Mutating a minibinder against Puccinia guanylate kinase

The starting design is a helical minibinder of 64 residues, and the modelling finds no reliable way for it to sit on its target. That target is guanylate kinase from Puccinia, an enzyme that transfers a phosphate from ATP to GMP. Every structure and outcome described here is computed, and none is measured.

Target sequence: MFSNNHPRRRHSMATTDSHRLRPIVLFGPSGSGKSTLIKKFQTSPEWANFAFSVSHTTRKPRTGEADGVAYHFVSREHFDAMIQKGEFIEHAEFGGNCYGTSLGAVSAVSEDQKKRCILDIDAQGVKLILKNHPNLNPLIIFICPPSLAELQSRLEARGTESKESMQSRLAMSQSEIDYAKSGSPHLVIVNKDLEQAYQKFHAACTADLNQHSNQLPQSDPFPF

Starting binder sequence: SVLEDLAGLSEEEAVDRVVDMYLRARAGEDVPYTAEELAQAVSRMSSYIPDFIDAYLRRLREAQ

Here is the predicted structure of the unmutated complex.
Amino acid sequence: MFSNNHPRRRHSMATTDSHRLRPIVLFGPSGSGKSTLIKKFQTSPEWANFAFSVSHTTRKPRTGEADGVAYHFVSREHFDAMIQKGEFIEHAEFGGNCYGTSLGAVSAVSEDQKKRCILDIDAQGVKLILKNHPNLNPLIIFICPPSLAELQSRLEARGTESKESMQSRLAMSQSEIDYAKSGSPHLVIVNKDLEQAYQKFHAACTADLNQHSNQLPQSDPFPF
Amino acid sequence: SVLEDLAGLSEEEAVDRVVDMYLRARAGEDVPYTAEELAQAVSRMSSYIPDFIDAYLRRLREAQ
Repeated sequence: MFSNNHPRRRHSMATTDSHRLRPIVLFGPSGSGKSTLIKKFQTSPEWANFAFSVSHTTRKPRTGEADGVAYHFVSREHFDAMIQKGEFIEHAEFGGNCYGTSLGAVSAVSEDQKKRCILDIDAQGVKLILKNHPNLNPLIIFICPPSLAELQSRLEARGTESKESMQSRLAMSQSEIDYAKSGSPHLVIVNKDLEQAYQKFHAACTADLNQHSNQLPQSDPFPF
Repeated sequence: SVLEDLAGLSEEEAVDRVVDMYLRARAGEDVPYTAEELAQAVSRMSSYIPDFIDAYLRRLREAQ
């Protein structure tokens, strides 16, 4: 169902409003340019229609962090109750604290903010969503480096990587690429030319908001 | 799992532990995880703690 211009904010009261569009789940290895694409999108006027979900954590707020902005800061007891109720898409415990992405936080972006939700997560988070929460019906976008050789070259050009650091980054990248090649994403964007990759990313994010065009761009073939 | 083994540690302790296990795995020592499994765990922790990957990579450089 397409949105329309509504006197209220962003069609909040329509039964099939555009703000109820599929959440976007974005993944891609470190060095793929994913963060650069996100930052560029955040400077666009269309970003007004998008937001990230706000995760939950049991750690205390740091100076300058506001509840409901950086995280939903909750007690360990509250977090555990959310686990028992099945409220998390995924969660983990490390560093003495729990962290999680909840279905409620995703729906709050659409229902309260009247925006399309973006989830920036890793491949394991994607696996958990597809296995345990298929009704979320995410649009899954993978940002692919143009080659592992180019990824390695970029890391070497920074001049700060040890041999071990390089191998660790390549292993993280290979794991995500292998998962994407198994067929998990709906859209693959190969970030060879930043502007071309950005135009494809922007088009994918905004297709359903543009009532004259409702088609996703075509996936790039995996370069390796 | 790697994350279960790290659950009771502080963030700094978790970084140090993963670095130690990764380097030992790369050296062929007897650790319960492969270097690839450890790298995957870092990726997952970094999705929630943005500074984790930078701290991890920094500690790897320092430990060479």

Each variant is made from, and compared with, the template, meaning the best design so far. Mutations are always in the binder.

Would one anticipate the Y48→G variant to bind the target less well than the template? Prediction: yes, weaker binding is anticipated. The mutation removes an aromatic side chain from helix 3 and leaves glycine, which tends to loosen helices. Either change could matter, but neither design has a dependable pose in which to check. The starting design remains the template.

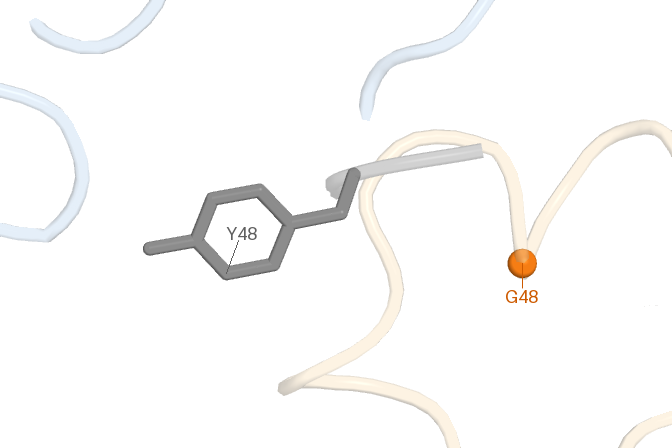
Y48→G with the old binder laid onto the new pose and no target residue near enough to draw; close-ups show the old side chain in gray, the new in orange and target residues in blue. Each close-up shows one of several predicted models, with close polar atoms joined by dashes; the text follows the consensus of the predictions, so the two can differ.

What does A7→R do to the strength of the complex? Prediction: nothing notable. A small side chain in helix 1 becomes long and positively charged, yet the binder's placement stays uncertain and no contact can be assigned. The mutation is not kept.

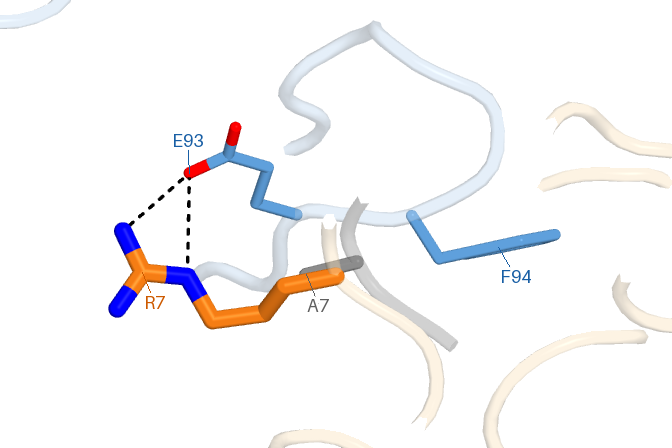
A7→R, with target residues E93 and F94.

How does L6→E rate as a modification to binding? Prediction: harmful, most likely. Leucine in helix 1 gives way to a charged residue, which is costly wherever a side chain needs to be buried. Without a settled pose, that explanation is only a possibility. The template is unchanged.

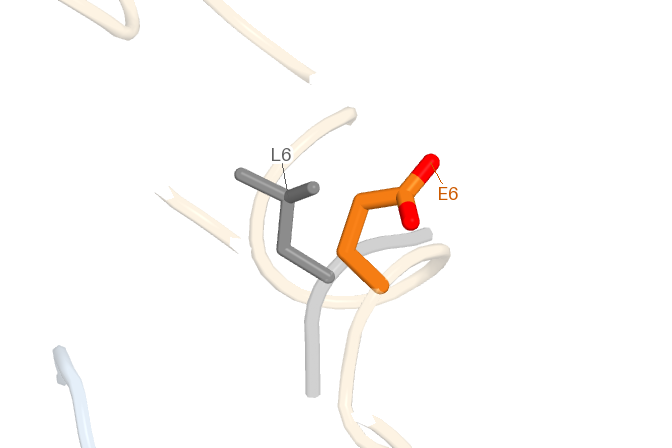
L6→E with the old binder laid onto the new pose and no target residue within drawing range.

Would M45→F disrupt binding to the target? Prediction: yes, the variant is expected to bind less well. A flexible side chain in helix 3 becomes a rigid, bulky ring that may be harder to accommodate. Neither version docks convincingly, so contacts offer no explanation. M45 stays.

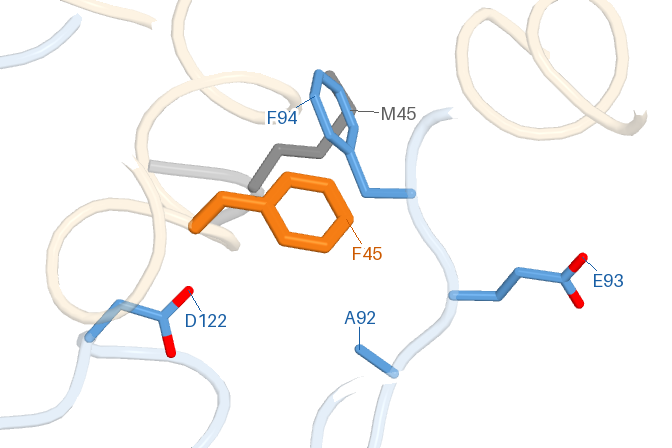
M45→F, with target residues A92, E93, F94 and D122.

Would one expect R26→A to bind less well than the template? Prediction: yes, a weaker complex is expected. Helix 2 loses a long, positively charged side chain capable of forming salt bridges. No partner for it can be identified while the pose is unresolved. The mutation is dropped.

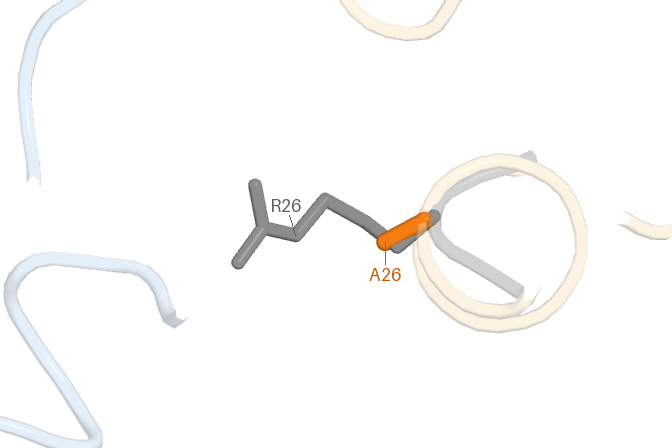
R26→A with the old binder laid onto the new pose and no target residue close enough to show.

What do A7→Y and Y56→H together do to the strength of the complex? Prediction: they weaken it. Helix 1 gains an aromatic ring, while helix 4 trades one for a smaller, more polar ring. The binder still has no trustworthy placement, and the two effects cannot be separated. Neither mutation is kept.

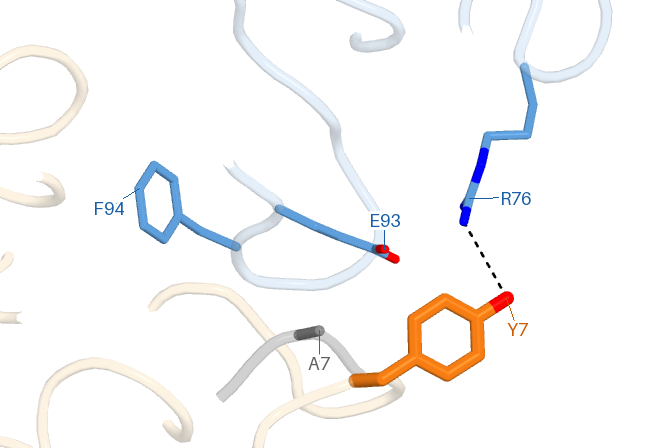
A7→Y, with target residues R76, E93 and F94.

How should R17→A be rated for binding? Prediction: probably harmful. Alanine suits helix 2 well, but it cannot replace any charge interactions the arginine makes, including those within the binder. With both poses uncertain, the cause remains open. The starting design is still the template.

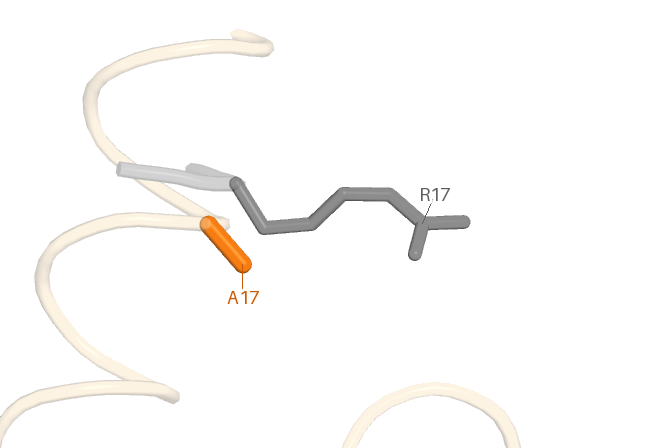
R17→A with the old binder laid onto the new pose and no target residue near enough to appear.

Would A39→L combined with I53→T disrupt binding? Prediction: no, the pair greatly enhances it. The binder now takes a defined position. L39 in helix 3 rests against S168 and M172 on a target helix, and T53 in helix 4 also meets M172.

Leucine reaches farther than alanine and offers a nonpolar surface suited to methionine. Threonine is smaller and more polar than isoleucine, but keeps a methyl group that can make a similar contact. Together they plausibly improve the fit around M172, although neither can be credited alone. This variant becomes the template.

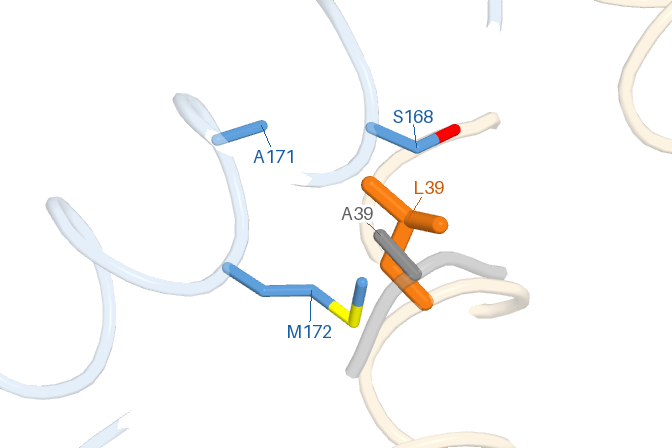
A39→L, with target residues S168, A171 and M172.

Would one anticipate weaker binding from V18→I? Prediction: no, one would anticipate better binding. V18 in helix 2 has no consistent contact with the target, whereas the slightly longer isoleucine just grazes the target's F94. Meanwhile, binder residues L6 and I49 lose their contacts with that ring. The extra carbon may adjust the nonpolar cluster around F94, but so light a touch does not fully explain the gain. I18 joins L39 and T53 in the template.

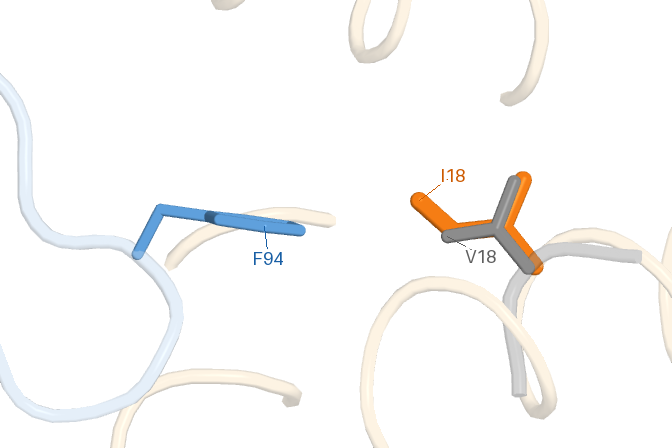
V18→I, with target residue F94.

What happens to the strength of the complex with L23→F and Y48→E? Prediction: it weakens greatly. In the template, L23 in helix 2 lies against the target's E164. Binder Y48 nestles among the target's S55, E90, Y99 and G100. It hydrogen-bonds to E90 and T101, including their backbones, and its own backbone bonds to the target's Y71.

The variant has no reliable pose. Glutamate removes the ring and would bring a negative charge close to E90, which seems a poor match. The bulkier F23 could also contribute, so the loss cannot be assigned to one mutation. Both are discarded.

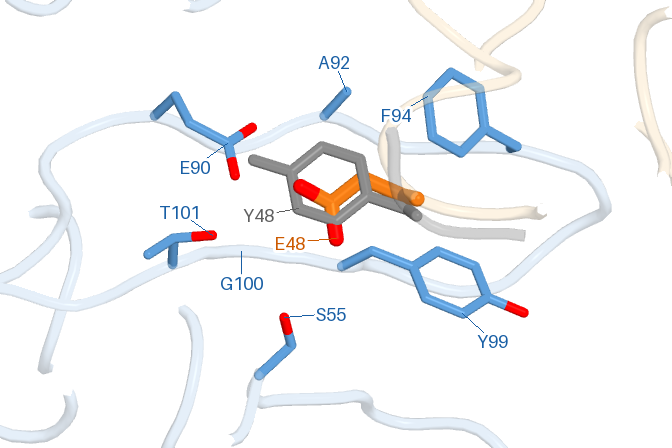
Y48→E, with target residues S55, E90, A92, F94, Y99, G100 and T101.

How does F52→A rate as a modification to binding? Prediction: very harmful, most likely. F52 in helix 4 sits against the target's F94, and alanine makes no lasting contact. Binder residues E11, A14 and V15 lose touch with F94 too, suggesting that the F52 ring helps organize the whole pocket around it.

New contacts appear: binder Y48 touches F94, R26 hydrogen-bonds to the target's Q167, and R44 forms a salt bridge with the target's D122. They evidently do not compensate, and F52 stays.

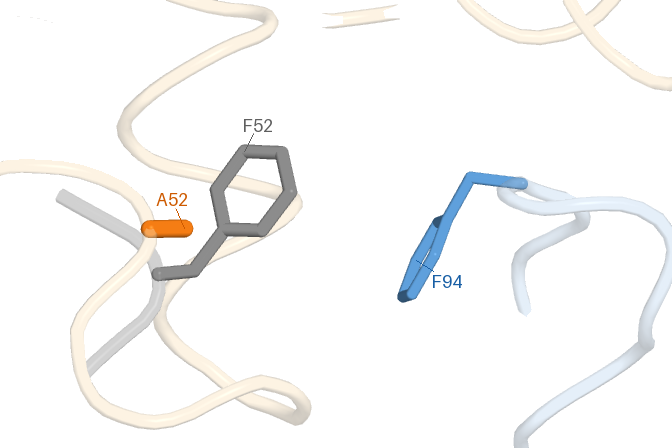
F52→A, with target residue F94.

Would M45→I disrupt binding to the target? Prediction: yes, severely. Binder M45 touches both F94 and Y99 of the target, while isoleucine keeps only F94. Binder L3 and V15 also come away from F94, and Y22 stops resting on the target's E164. The variant gains contacts from I49 to F94 and from R44 to the target's Q124, plus a hydrogen bond from R26 to Q167.

Both residues are nonpolar, so shape is the likely issue. Methionine's long, unbranched chain may fit against both rings in a way that neither isoleucine nor the earlier phenylalanine can. The template is unchanged.

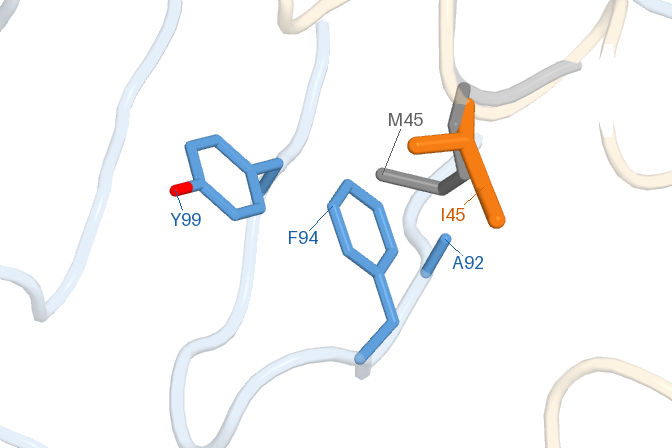
M45→I, with target residues A92, F94 and Y99.

Would one expect the V42→S variant to bind less well than the template? Prediction: yes, much weaker binding is expected. V42 in helix 3 leans on the target's M172. The small, polar serine does not hold that contact, and the binder shifts.

Binder L3 moves from the target's F94 to A92, G8 gains a backbone hydrogen bond to E93, and R44 meets Q124. At the target's E164, Y22 loses its packing and R26 its salt bridge. A modest nonpolar contact thus appears to help align the wider interface. V42 is retained.

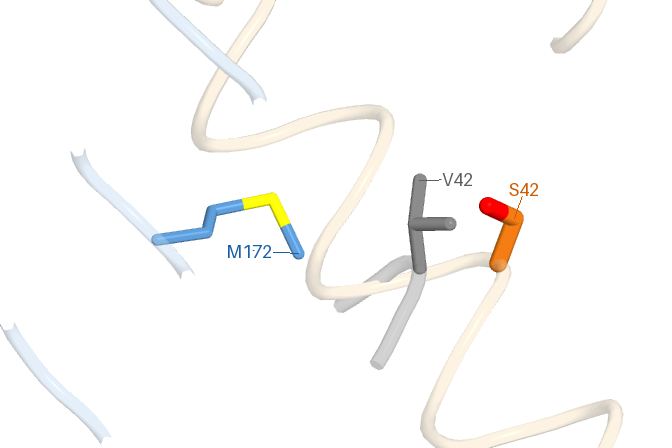
V42→S, with target residue M172.

What do R26→M and D54→K do to the strength of the complex? Prediction: they weaken it sharply. Binder R26 lies along the target's E164 and Q167 and forms a salt bridge with E164. Binder D54, in helix 4, forms another with the target's R169.

Methionine removes the first charge pairing, and lysine would turn the second into a repulsion. The variant no longer docks with any certainty. Lost charge matching is a reasonable explanation, though each mutation's share is unknown. Neither is carried forward.

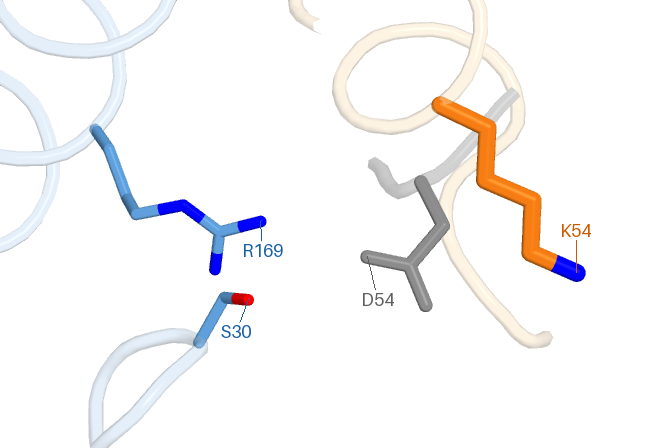
D54→K with the variant laid onto the earlier design's pose, showing target residues S30 and R169.

How should Y48→W be rated for binding? Prediction: beneficial, most likely. Tryptophan keeps the backbone hydrogen bond to the target's Y71, a hydrogen bond to T101, and the packing with E90, Y99 and G100. It gives up the S55 contact and the hydrogen bonds to E90 and the T101 backbone, but newly covers the target's H91 and A92.

The broader ring's fit against these strands appears to outweigh the lost hydrogen bonds. A preference for a large aromatic residue also fits the poorer results with glycine and, less cleanly, glutamate. W48 enters the template.

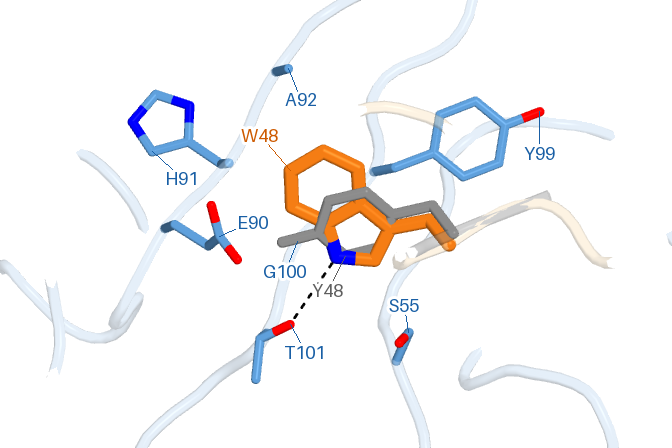
Y48→W, with target residues S55, E90, H91, A92, Y99, G100 and T101.

Would A14→N together with M45→L disrupt binding? Prediction: yes, binding is badly disrupted. Asparagine in helix 2 still touches the target's F94, as alanine does, but puts a polar amide beside the ring. Leucine keeps F94 and loses the target's Y99. Binder L3 and V15 also lose F94, and R26 no longer lies against E164.

The resemblance to M45→I suggests that a branched side chain is again a poor fit, although N14 may share responsibility. Both mutations are set aside.

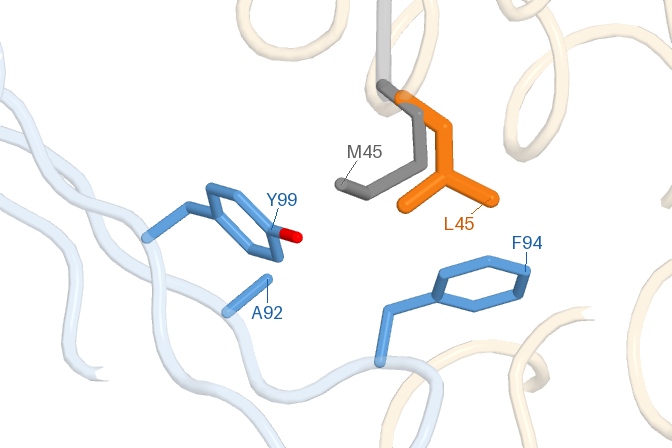
M45→L, with target residues A92, F94 and Y99.

Would one anticipate the M45→K variant to bind less well than the template? Prediction: yes, far weaker binding is anticipated. Methionine's contacts with the target's F94 and Y99 give way to an unresolved pose. Lysine is also long and unbranched, but its charged tip would be costly to bury in this aromatic patch. Taken together, the substitutions at position 45 suggest a need for both flexible reach and nonpolar character. M45 stays.

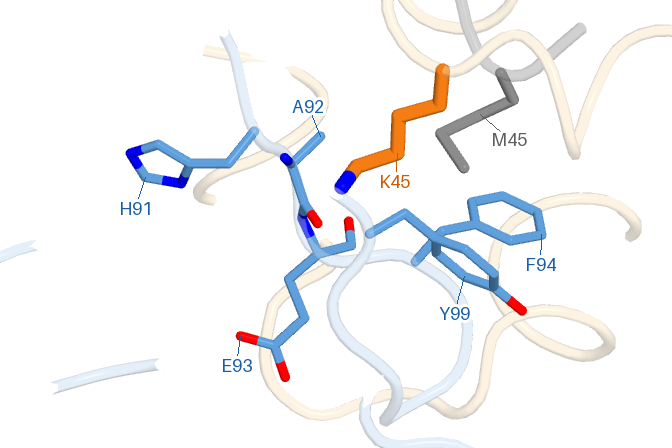
M45→K with the variant laid onto the earlier design's pose, showing target residues H91, A92, E93, F94 and Y99.

The best design overall carries V18→I, A39→L, Y48→W and I53→T. It is predicted to bind far better than the starting design, and its interface is modelled with confidence.

Final binder sequence: SVLEDLAGLSEEEAVDRIVDMYLRARAGEDVPYTAEELLQAVSRMSSWIPDFTDAYLRRLREAQ

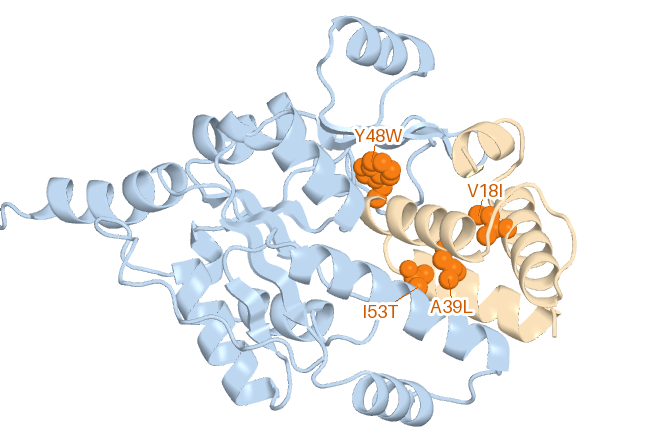
The whole final complex, with the target in pale blue, the binder in pale orange and the side chains that differ from the start as orange spheres.

The predictions favor a binder that surrounds the target's F94 with mostly nonpolar surface, supplied here by L3, A14, V15, M45 and F52. Position 52 favors its aromatic ring, position 45 a methionine that also reaches the target's Y99, and position 18 isoleucine over valine. Position 48 favors a broad aromatic side chain, with tryptophan spanning the target's E90, H91, A92, Y99 and G100. Around the target's M172, the preferred arrangement is valine at binder position 42 with the L39 and T53 pair.

Matching charges complete the modelled interface. Binder R26 pairs with the target's E164 and D54 with R169. R44 pairs with E90 and R61 with E161, while S43 and S47 hydrogen-bond to the target's D122, though these residues are untested by mutation.

The predictions argue against shrinking F52, making V42 small and polar, stripping the ring from position 48, or replacing M45 with a branched, aromatic or charged residue. They also caution, on the evidence of paired mutations, against placing like charges opposite the target's E90 and R169.